Interviewer: What surface does this minibinder cover on its target, a bacterial MarR family transcriptional regulator?

Designer: A patch of loops and neighboring helices, rich in arginine and lysine. The structures, like every shift in binding we discuss, are computed and have not been measured.

Interviewer: The target reads: MLKTVKVHDAVKGEDSISGTGVLVDRLWPRGIAKADLDYDEWFKDVAPSPELRKWWGHDDDSFQEFSRRYRAELDDRESEELTRLLSLAKEGDLTLLFGAADREINHAVVLKDWLEEHLEK

The starting binder reads: QQQQEEEQELDERYNRFAEREAQRELRERAARRGRRVPPGEEFPEEEVDDYINAEGYEQLTEEFRRQQ

In silico complex, binder last:
């Protein structure tokens, strides 16, 4: 079972981490003390490339194009962290932790859908 | 939605601030070691991110907060 959880909600107890908690942001989330987040792993290499992140600028109108580009990056990515993330998803419950303000429009949601598609293979 | 948009804008401002400050600090460190990095030449993003995430995290976070 995969879910996405905003780190601020996890720290405040407004949402919970199920199974393995993996932070999937490239940069540590603003406003969160490292001691306050109960995460298991931080896989920076699974996040969107810096170039893609800067291009997108978290613009809702371009989320569909962002999603296509991010999926293309994931399809081509040769990363031990991505390989490990997929293994964790196969082994049990996995929570993708993210810092983005929008809980519905963010890269973790795209990554969750990508992982689910690759589990079915 | 309004609060979400404000948080999003604050996150983007922090990221730009943190990257700029990291580039400045890394340039100063290089200079102290006898390396001159030409104006306009930037350190690799991986090195910048390592600084932001580890060595600079608390200082950058505190300084950004105080400027708000």
């Amino acid at each position: 079972m995969l879910k996405t959880v905003k780190v601020h909600d996890a720290v405040k107890g407004e949402d919970s981490i199920s199974g393995t908690g993996v932070l999937v942001d490239r940069l540590w989330p603003r406003g969160i003390a490292k001691a306050d987040l109960d995460y298991d792993e931080w896989f920076k290499d699974v996040a969107p490339s810096p170039e893609l992140r800067k291009w997108w600028g978290h613009d809702d109108d371009s989320f569909q194009e962002f999603s296509r580009r991010y999926r293309a990056e994931l399809d081509d990515r040769e990363s031990e962290e991505l390989t490990r993330l997929l293994s964790l998803a196969k082994e049990g419950d996995l929570t993708l932790l993210f810092g983005a303000a929008d809980r519905e429009i963010n890269h973790a949601v795209v990554l969750k859908d990508w992982l689910e598609e690759h589990l079915e293979k | 939605q309004q609060q979400q948009e404000e948080e999003q804008e604050l996150d983007e401002r922090y990221n730009r601030f943190a990257e700029r400050e990291a580039q400045r600090e890394l340039r100063e460190r290089a200079a102290r070691r006898g390396r001159r990095v030409p104006p306009g030449e930037e350190f690799p993003e991986e090195e910048v991110d390592d600084y932001i995430n580890a060595e600079g995290y608390e200082q950058l976070t505190e300084e950004f907060r105080r400027q708000q």

What about mutating the binder's glutamine 8 to alanine, tyrosine 57 to phenylalanine and phenylalanine 64 to tryptophan?

Designer: Gln8, in helix 1, hydrogen-bonds to the target's His58 backbone. In helix 3, Tyr57 hydrogen-bonds to target Trp28 and Ile32, while Phe64 grazes Arg30. The variant is predicted to bind far more weakly than its parent, the best design so far. Lost hydrogen bonds may contribute, but no reliable pose emerges.

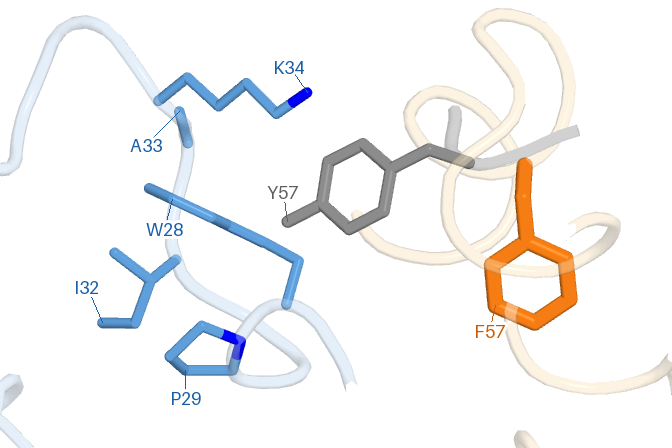
Tyrosine 57 to phenylalanine near target Trp28 and Lys34, with old side chain gray, new orange and target blue. In every panel, a dashed line is a polar contact in that particular model; some don't hold up in repeat predictions, and the text doesn't count them.

Interviewer: And glutamine 4 to phenylalanine, tyrosine 14 to glutamine and asparagine 53 to tyrosine?

Designer: Gln4 hydrogen-bonds to target Asp102, and Tyr14 rests against Arg30. Asn53, in helix 2, hydrogen-bonds to the target backbone at Arg26 and Trp28. The set is computed to be highly unfavorable. Tyrosine may not fit where asparagine did.

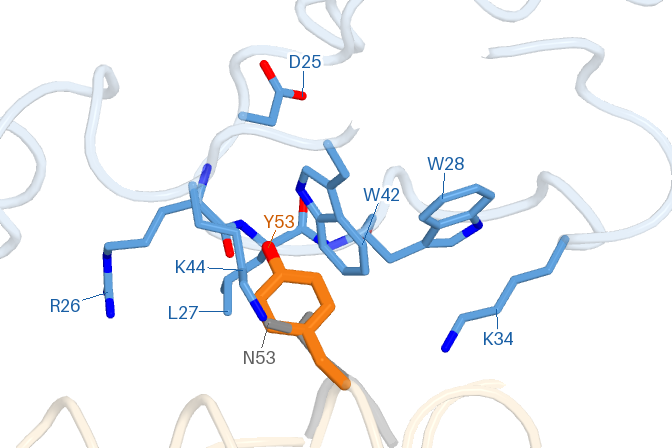
Asparagine 53 to tyrosine, overlaid on the parent's pose near target Arg26 and Trp28.

Interviewer: Glutamate 12 to threonine with asparagine 53 to isoleucine?

Designer: Glu12 skims target Gly57 and His58; Asn53 also nestles against Leu27 and Trp42. This pair greatly underperforms in silico, plausibly because isoleucine's side chain cannot hydrogen-bond.

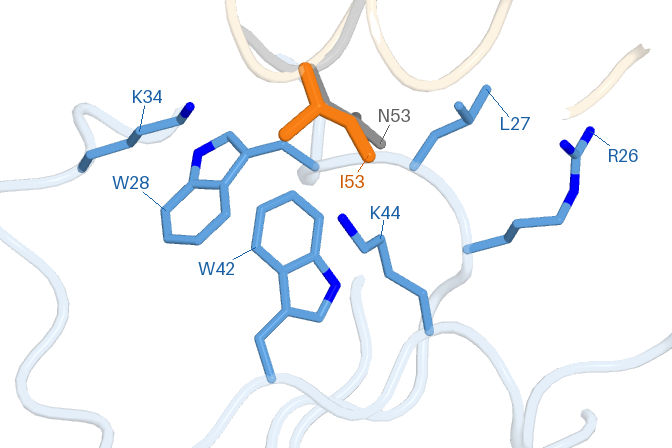
Asparagine 53 to isoleucine, overlaid on the parent's pose near target Leu27 and Trp42.

Interviewer: How about tyrosine 14 to glutamine and tyrosine 57 to leucine?

Designer: Their rings lie against target Arg30, Trp28 and Lys34. Replacing both is predicted to destabilize the complex severely, perhaps through lost aromatic packing.

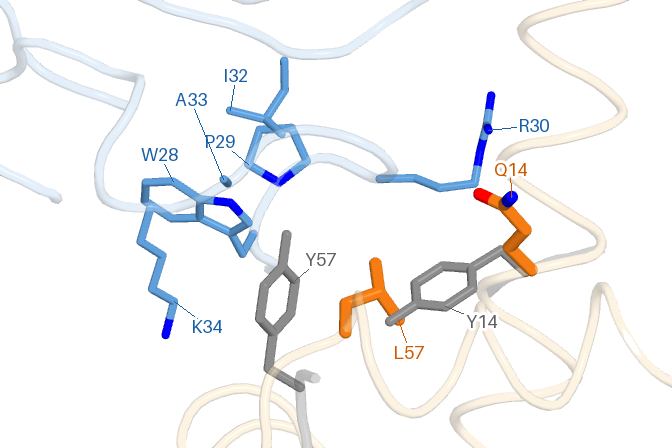
Tyrosine 57 to leucine and tyrosine 14 to glutamine, overlaid on the parent's pose near target Trp28 and Arg30.

Interviewer: Glutamine 8 to histidine plus glutamate 19 to threonine?

Designer: Gln8 meets target His58, and Glu19 forms salt bridges with Arg53 and Lys54. Predicted binding weakens sharply. Removing an acid from this basic surface could be part of the cost.

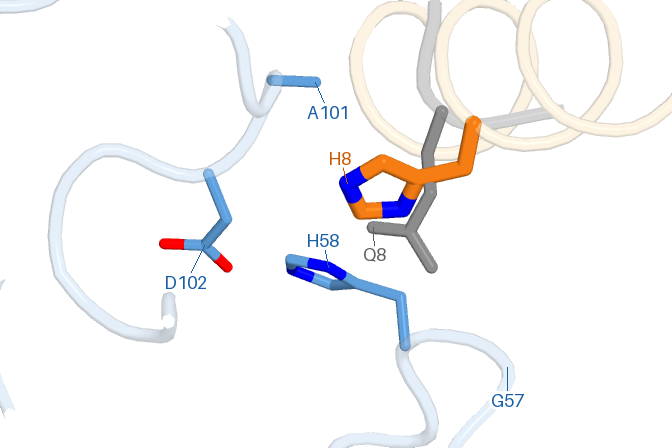
Glutamine 8 to histidine beside target His58.

Interviewer: What of aspartate 49 to asparagine and arginine 65 to alanine?

Designer: Asp49, in helix 2, pairs with target Arg26; Arg65 has no steady partner. The computed effect is very unfavorable. Asparagine keeps the shape without the charge, so the lost salt bridge is the likelier cause.

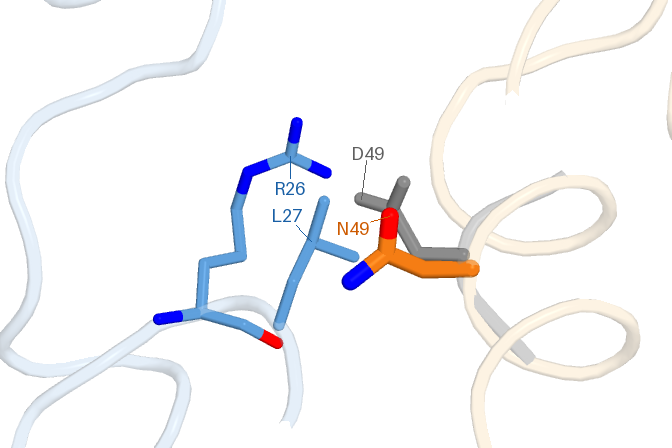
Aspartate 49 to asparagine, overlaid on the parent's pose near target Arg26.

Interviewer: Glutamine 8 to asparagine with asparagine 15 to aspartate?

Designer: Gln8 reaches target His58, while Asn15, also in helix 1, brushes Leu27 and Arg53. In silico, the variant underperforms badly. A shorter amide might miss the His58 backbone.

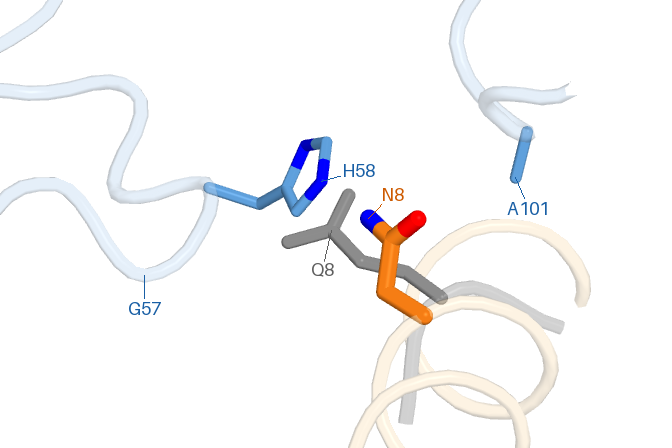
Glutamine 8 to asparagine near target Gly57 and His58.

Interviewer: And aspartate 11 to tryptophan with isoleucine 52 to valine?

Designer: Asp11 forms a salt bridge with target Arg30; Ile52 grazes Leu27. The complex is predicted to be greatly destabilized, probably because a bulky neutral ring replaces that charge.

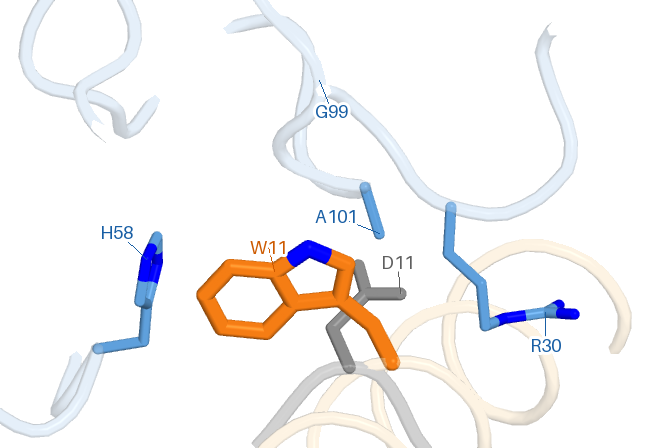
Aspartate 11 to tryptophan beside target Arg30.

Interviewer: What about glutamate 25 to tyrosine, aspartate 49 to glutamate and alanine 54 to glycine?

Designer: Glu25 has no lasting contact, Asp49 pairs with target Arg26, and Ala54, in a loop, skims Lys34. These mutations are predicted to strengthen binding greatly, and the variant becomes the parent. Glu49 keeps the salt bridge and now also packs against Arg26, while Tyr25 and Gly54 gain no contacts. The longer acid may explain the gain, though its effect is not isolated.

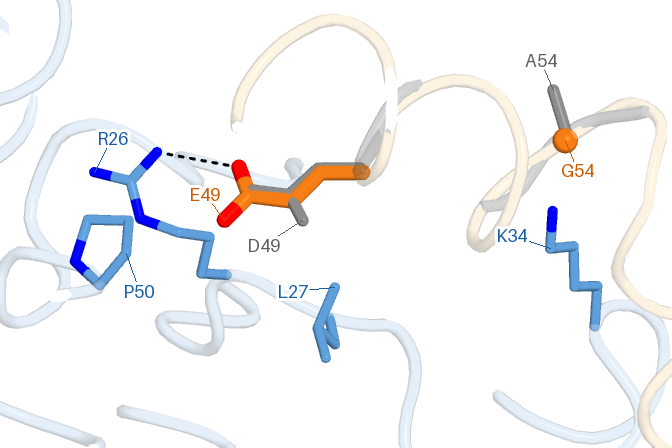
Aspartate 49 to glutamate and alanine 54 to glycine near target Arg26 and Lys34.

Interviewer: Proline 39 to glutamate and asparagine 53 to tyrosine?

Designer: Pro39 sits in a loop without a steady partner; Asn53 holds the target backbone. The result is computed to be far less favorable than the new parent. Crowding at 53 is plausible, though losing proline could also loosen the loop.

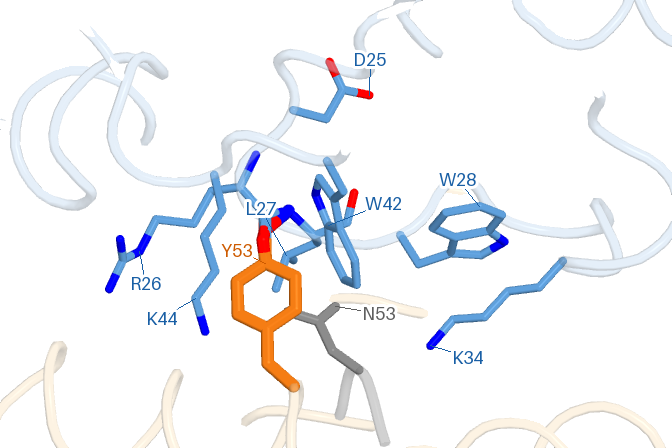
Asparagine 53 to tyrosine near target Trp28 and Trp42.

Interviewer: How about leucine 10 to alanine with asparagine 15 to tyrosine?

Designer: Leu10 leans on target Arg30, and Asn15 hardly reaches Leu27 and Arg53. This variant outperforms in silico, so both mutations join the parent. Ala10 gives up most contact with Arg30, but Tyr15 packs against Leu27 and hydrogen-bonds to the Trp28 and Arg30 backbone. A long ring with a polar tip seems to suit that loop.

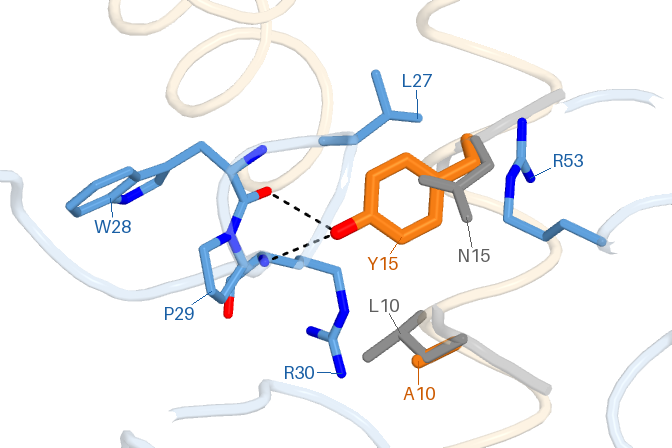
Asparagine 15 to tyrosine and leucine 10 to alanine near target Leu27 and Arg30.

Interviewer: Tyrosine 15 to glutamate with asparagine 53 to tyrosine?

Designer: Both existing residues bond to the target backbone around Trp28. Modelled binding weakens drastically, perhaps because two attachments to one loop go together.

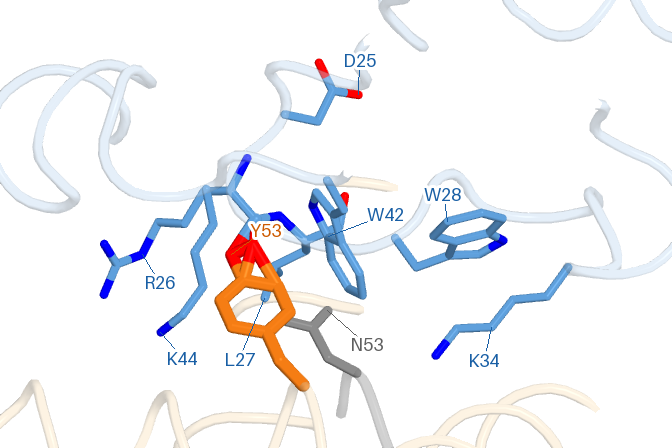
Asparagine 53 to tyrosine beside target Leu27 and Trp28.

Interviewer: And alanine 10 to glutamine, isoleucine 52 to methionine and asparagine 53 to threonine?

Designer: Ala10 grazes target Arg30, Ile52 grazes Leu27, and Asn53 bridges Arg26 and Trp28. The combination is computed to be unfavorable. Gln10 and Met52 stay peripheral, while Thr53 keeps the Trp28 bond but loses the one to Arg26. That loss may outweigh new contacts elsewhere, including a backbone hydrogen bond from binder Glu46 to target Arg26.

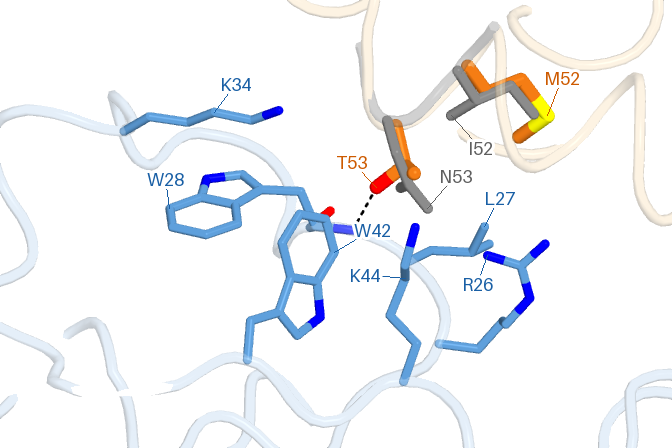
Asparagine 53 to threonine and isoleucine 52 to methionine near target Arg26 and Leu27.

Interviewer: Glutamine 8 to isoleucine plus asparagine 53 to leucine?

Designer: Both amides hydrogen-bond to target backbone. The prediction is a much less stable complex, possibly because hydrocarbon side chains leave those backbone groups unpaired.

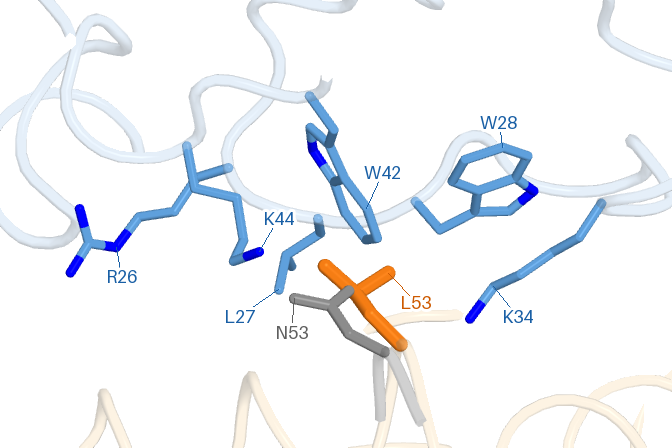
Asparagine 53 to leucine, overlaid on the parent's pose near target Arg26 and Trp28.

Interviewer: What of tyrosine 14 to aspartate, glutamate 49 to aspartate and tyrosine 57 to arginine?

Designer: Tyr14 meets target Arg30, Glu49 meets Arg26, and Tyr57 meets Trp28 and Lys34. The variant underperforms heavily in silico. Lost packing and a positive charge near Lys34 could both contribute.

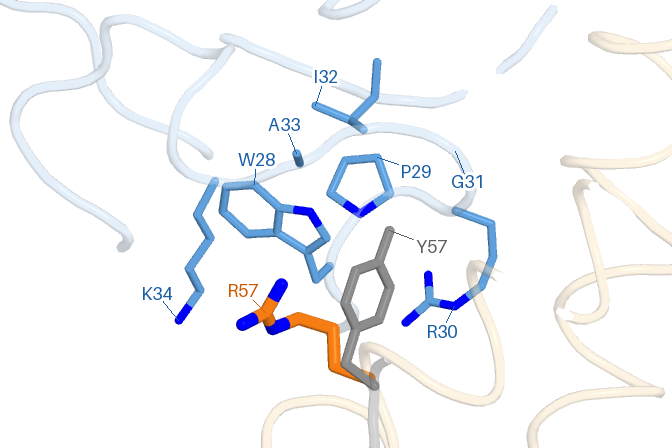
Tyrosine 57 to arginine near target Trp28 and Lys34.

Interviewer: Glutamate 45 to leucine with tyrosine 57 to isoleucine?

Designer: Glu45, in helix 2, touches target Pro50 and pairs with Lys54. In this parent, Tyr57 bonds to the target's Pro29 and Ile32 backbone. Predicted binding is about unchanged, and the parent stays. Leu45 still packs against Pro50, and Ile57 against Trp28 and Lys34, but those polar links go, as does binder Glu19's bridge to Lys54. Packing may be what counts at these positions.

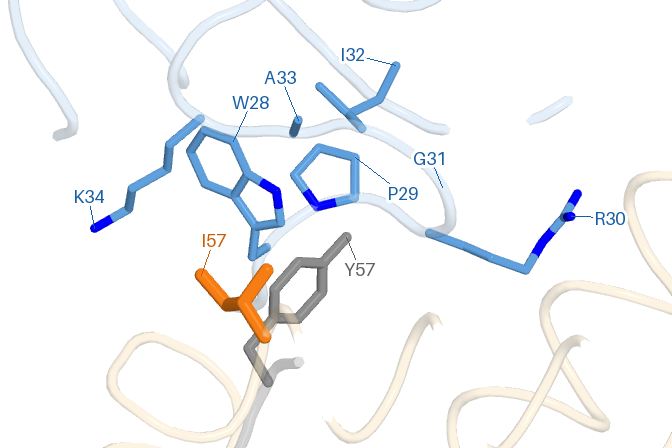
Tyrosine 57 to isoleucine near target Trp28 and Lys34.

Interviewer: Alanine 10 to glutamate, proline 39 to glutamate and asparagine 53 to tyrosine?

Designer: Of these, only Asn53 engages the target closely, around Trp28. The set is computed to be strongly unfavorable, again consistent with tyrosine fitting poorly there.

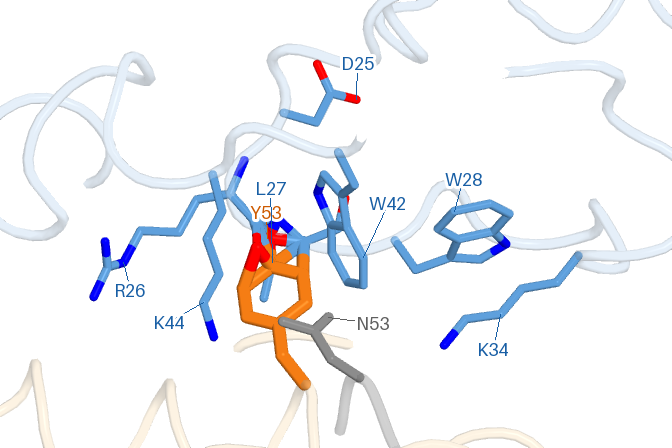
Asparagine 53 to tyrosine near target Arg26 and Trp42.

Interviewer: How about glutamate 7 to leucine and glutamate 19 to asparagine?

Designer: These helix 1 acids pair with target Lys6 and Lys54, respectively. Neutralizing both is predicted to weaken binding greatly, probably through lost charge attraction.

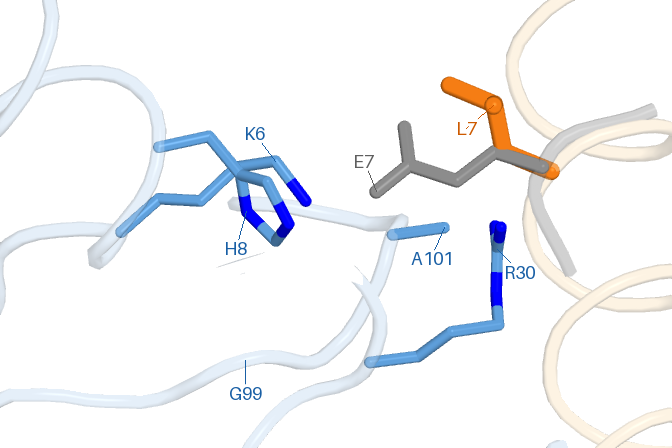
Glutamate 7 to leucine, overlaid on the parent's pose near target Lys6.

Interviewer: And glutamine 8 to aspartate with asparagine 53 to tryptophan?

Designer: Gln8 bonds to target His58, and Asn53 to Arg26 and Trp28. The pair is predicted to destabilize the complex severely. Aspartate may be too short, and tryptophan too large.

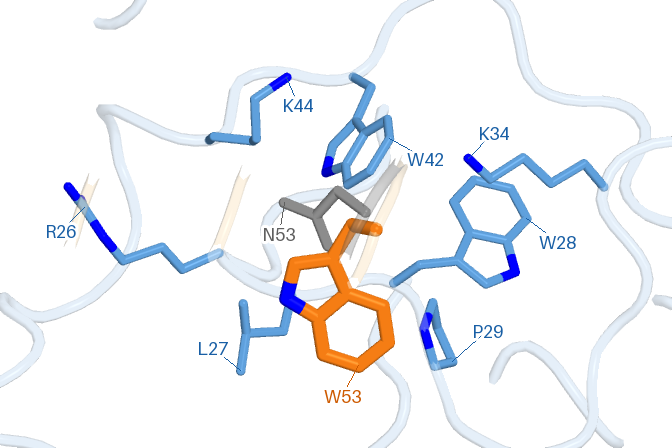
Asparagine 53 to tryptophan, overlaid on the parent's pose near target Trp28 and Trp42.

Interviewer: Which design comes out best?

Designer: The one carrying leucine 10 to alanine, asparagine 15 to tyrosine, glutamate 25 to tyrosine, aspartate 49 to glutamate and alanine 54 to glycine. It far outperforms the start in silico, with a confidently modelled interface: QQQQEEEQEADERYYRFAEREAQRYLRERAARRGRRVPPGEEFPEEEVEDYINGEGYEQLTEEFRRQQ

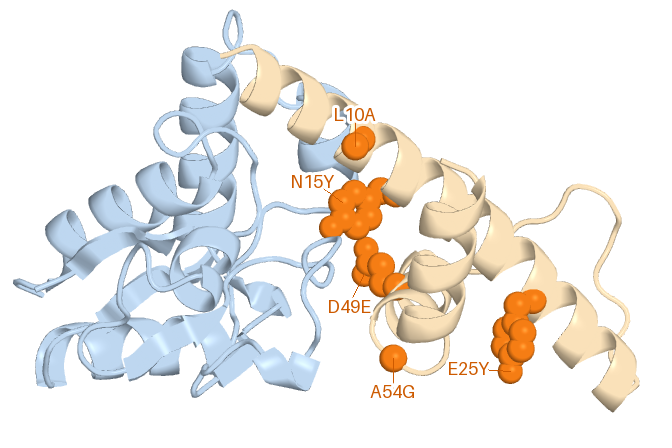
The final complex, target pale blue and binder pale orange, with mutated side chains as orange spheres.

Interviewer: So what does this target want from a binder?

Designer: Mutations come in groups here, and none of the heavy losers has a reliable pose, so single roles are inferred. The predictions favor acids facing the target's bases: binder Glu7 at Lys6, Asp11 at Arg30, Glu19 at Lys54 and Glu49 at Arg26. They also favor hydrogen bonds to exposed target backbone from binder Gln8, Tyr15 and Asn53, and Tyr14's ring against target Arg30. Binder positions 45 and 57 appear to need packing, and accept leucine and isoleucine together. The predictions argue against neutralizing the acids at 7, 11, 19 and 49, replacing Gln8, or putting a bulky or purely hydrophobic side chain at 53.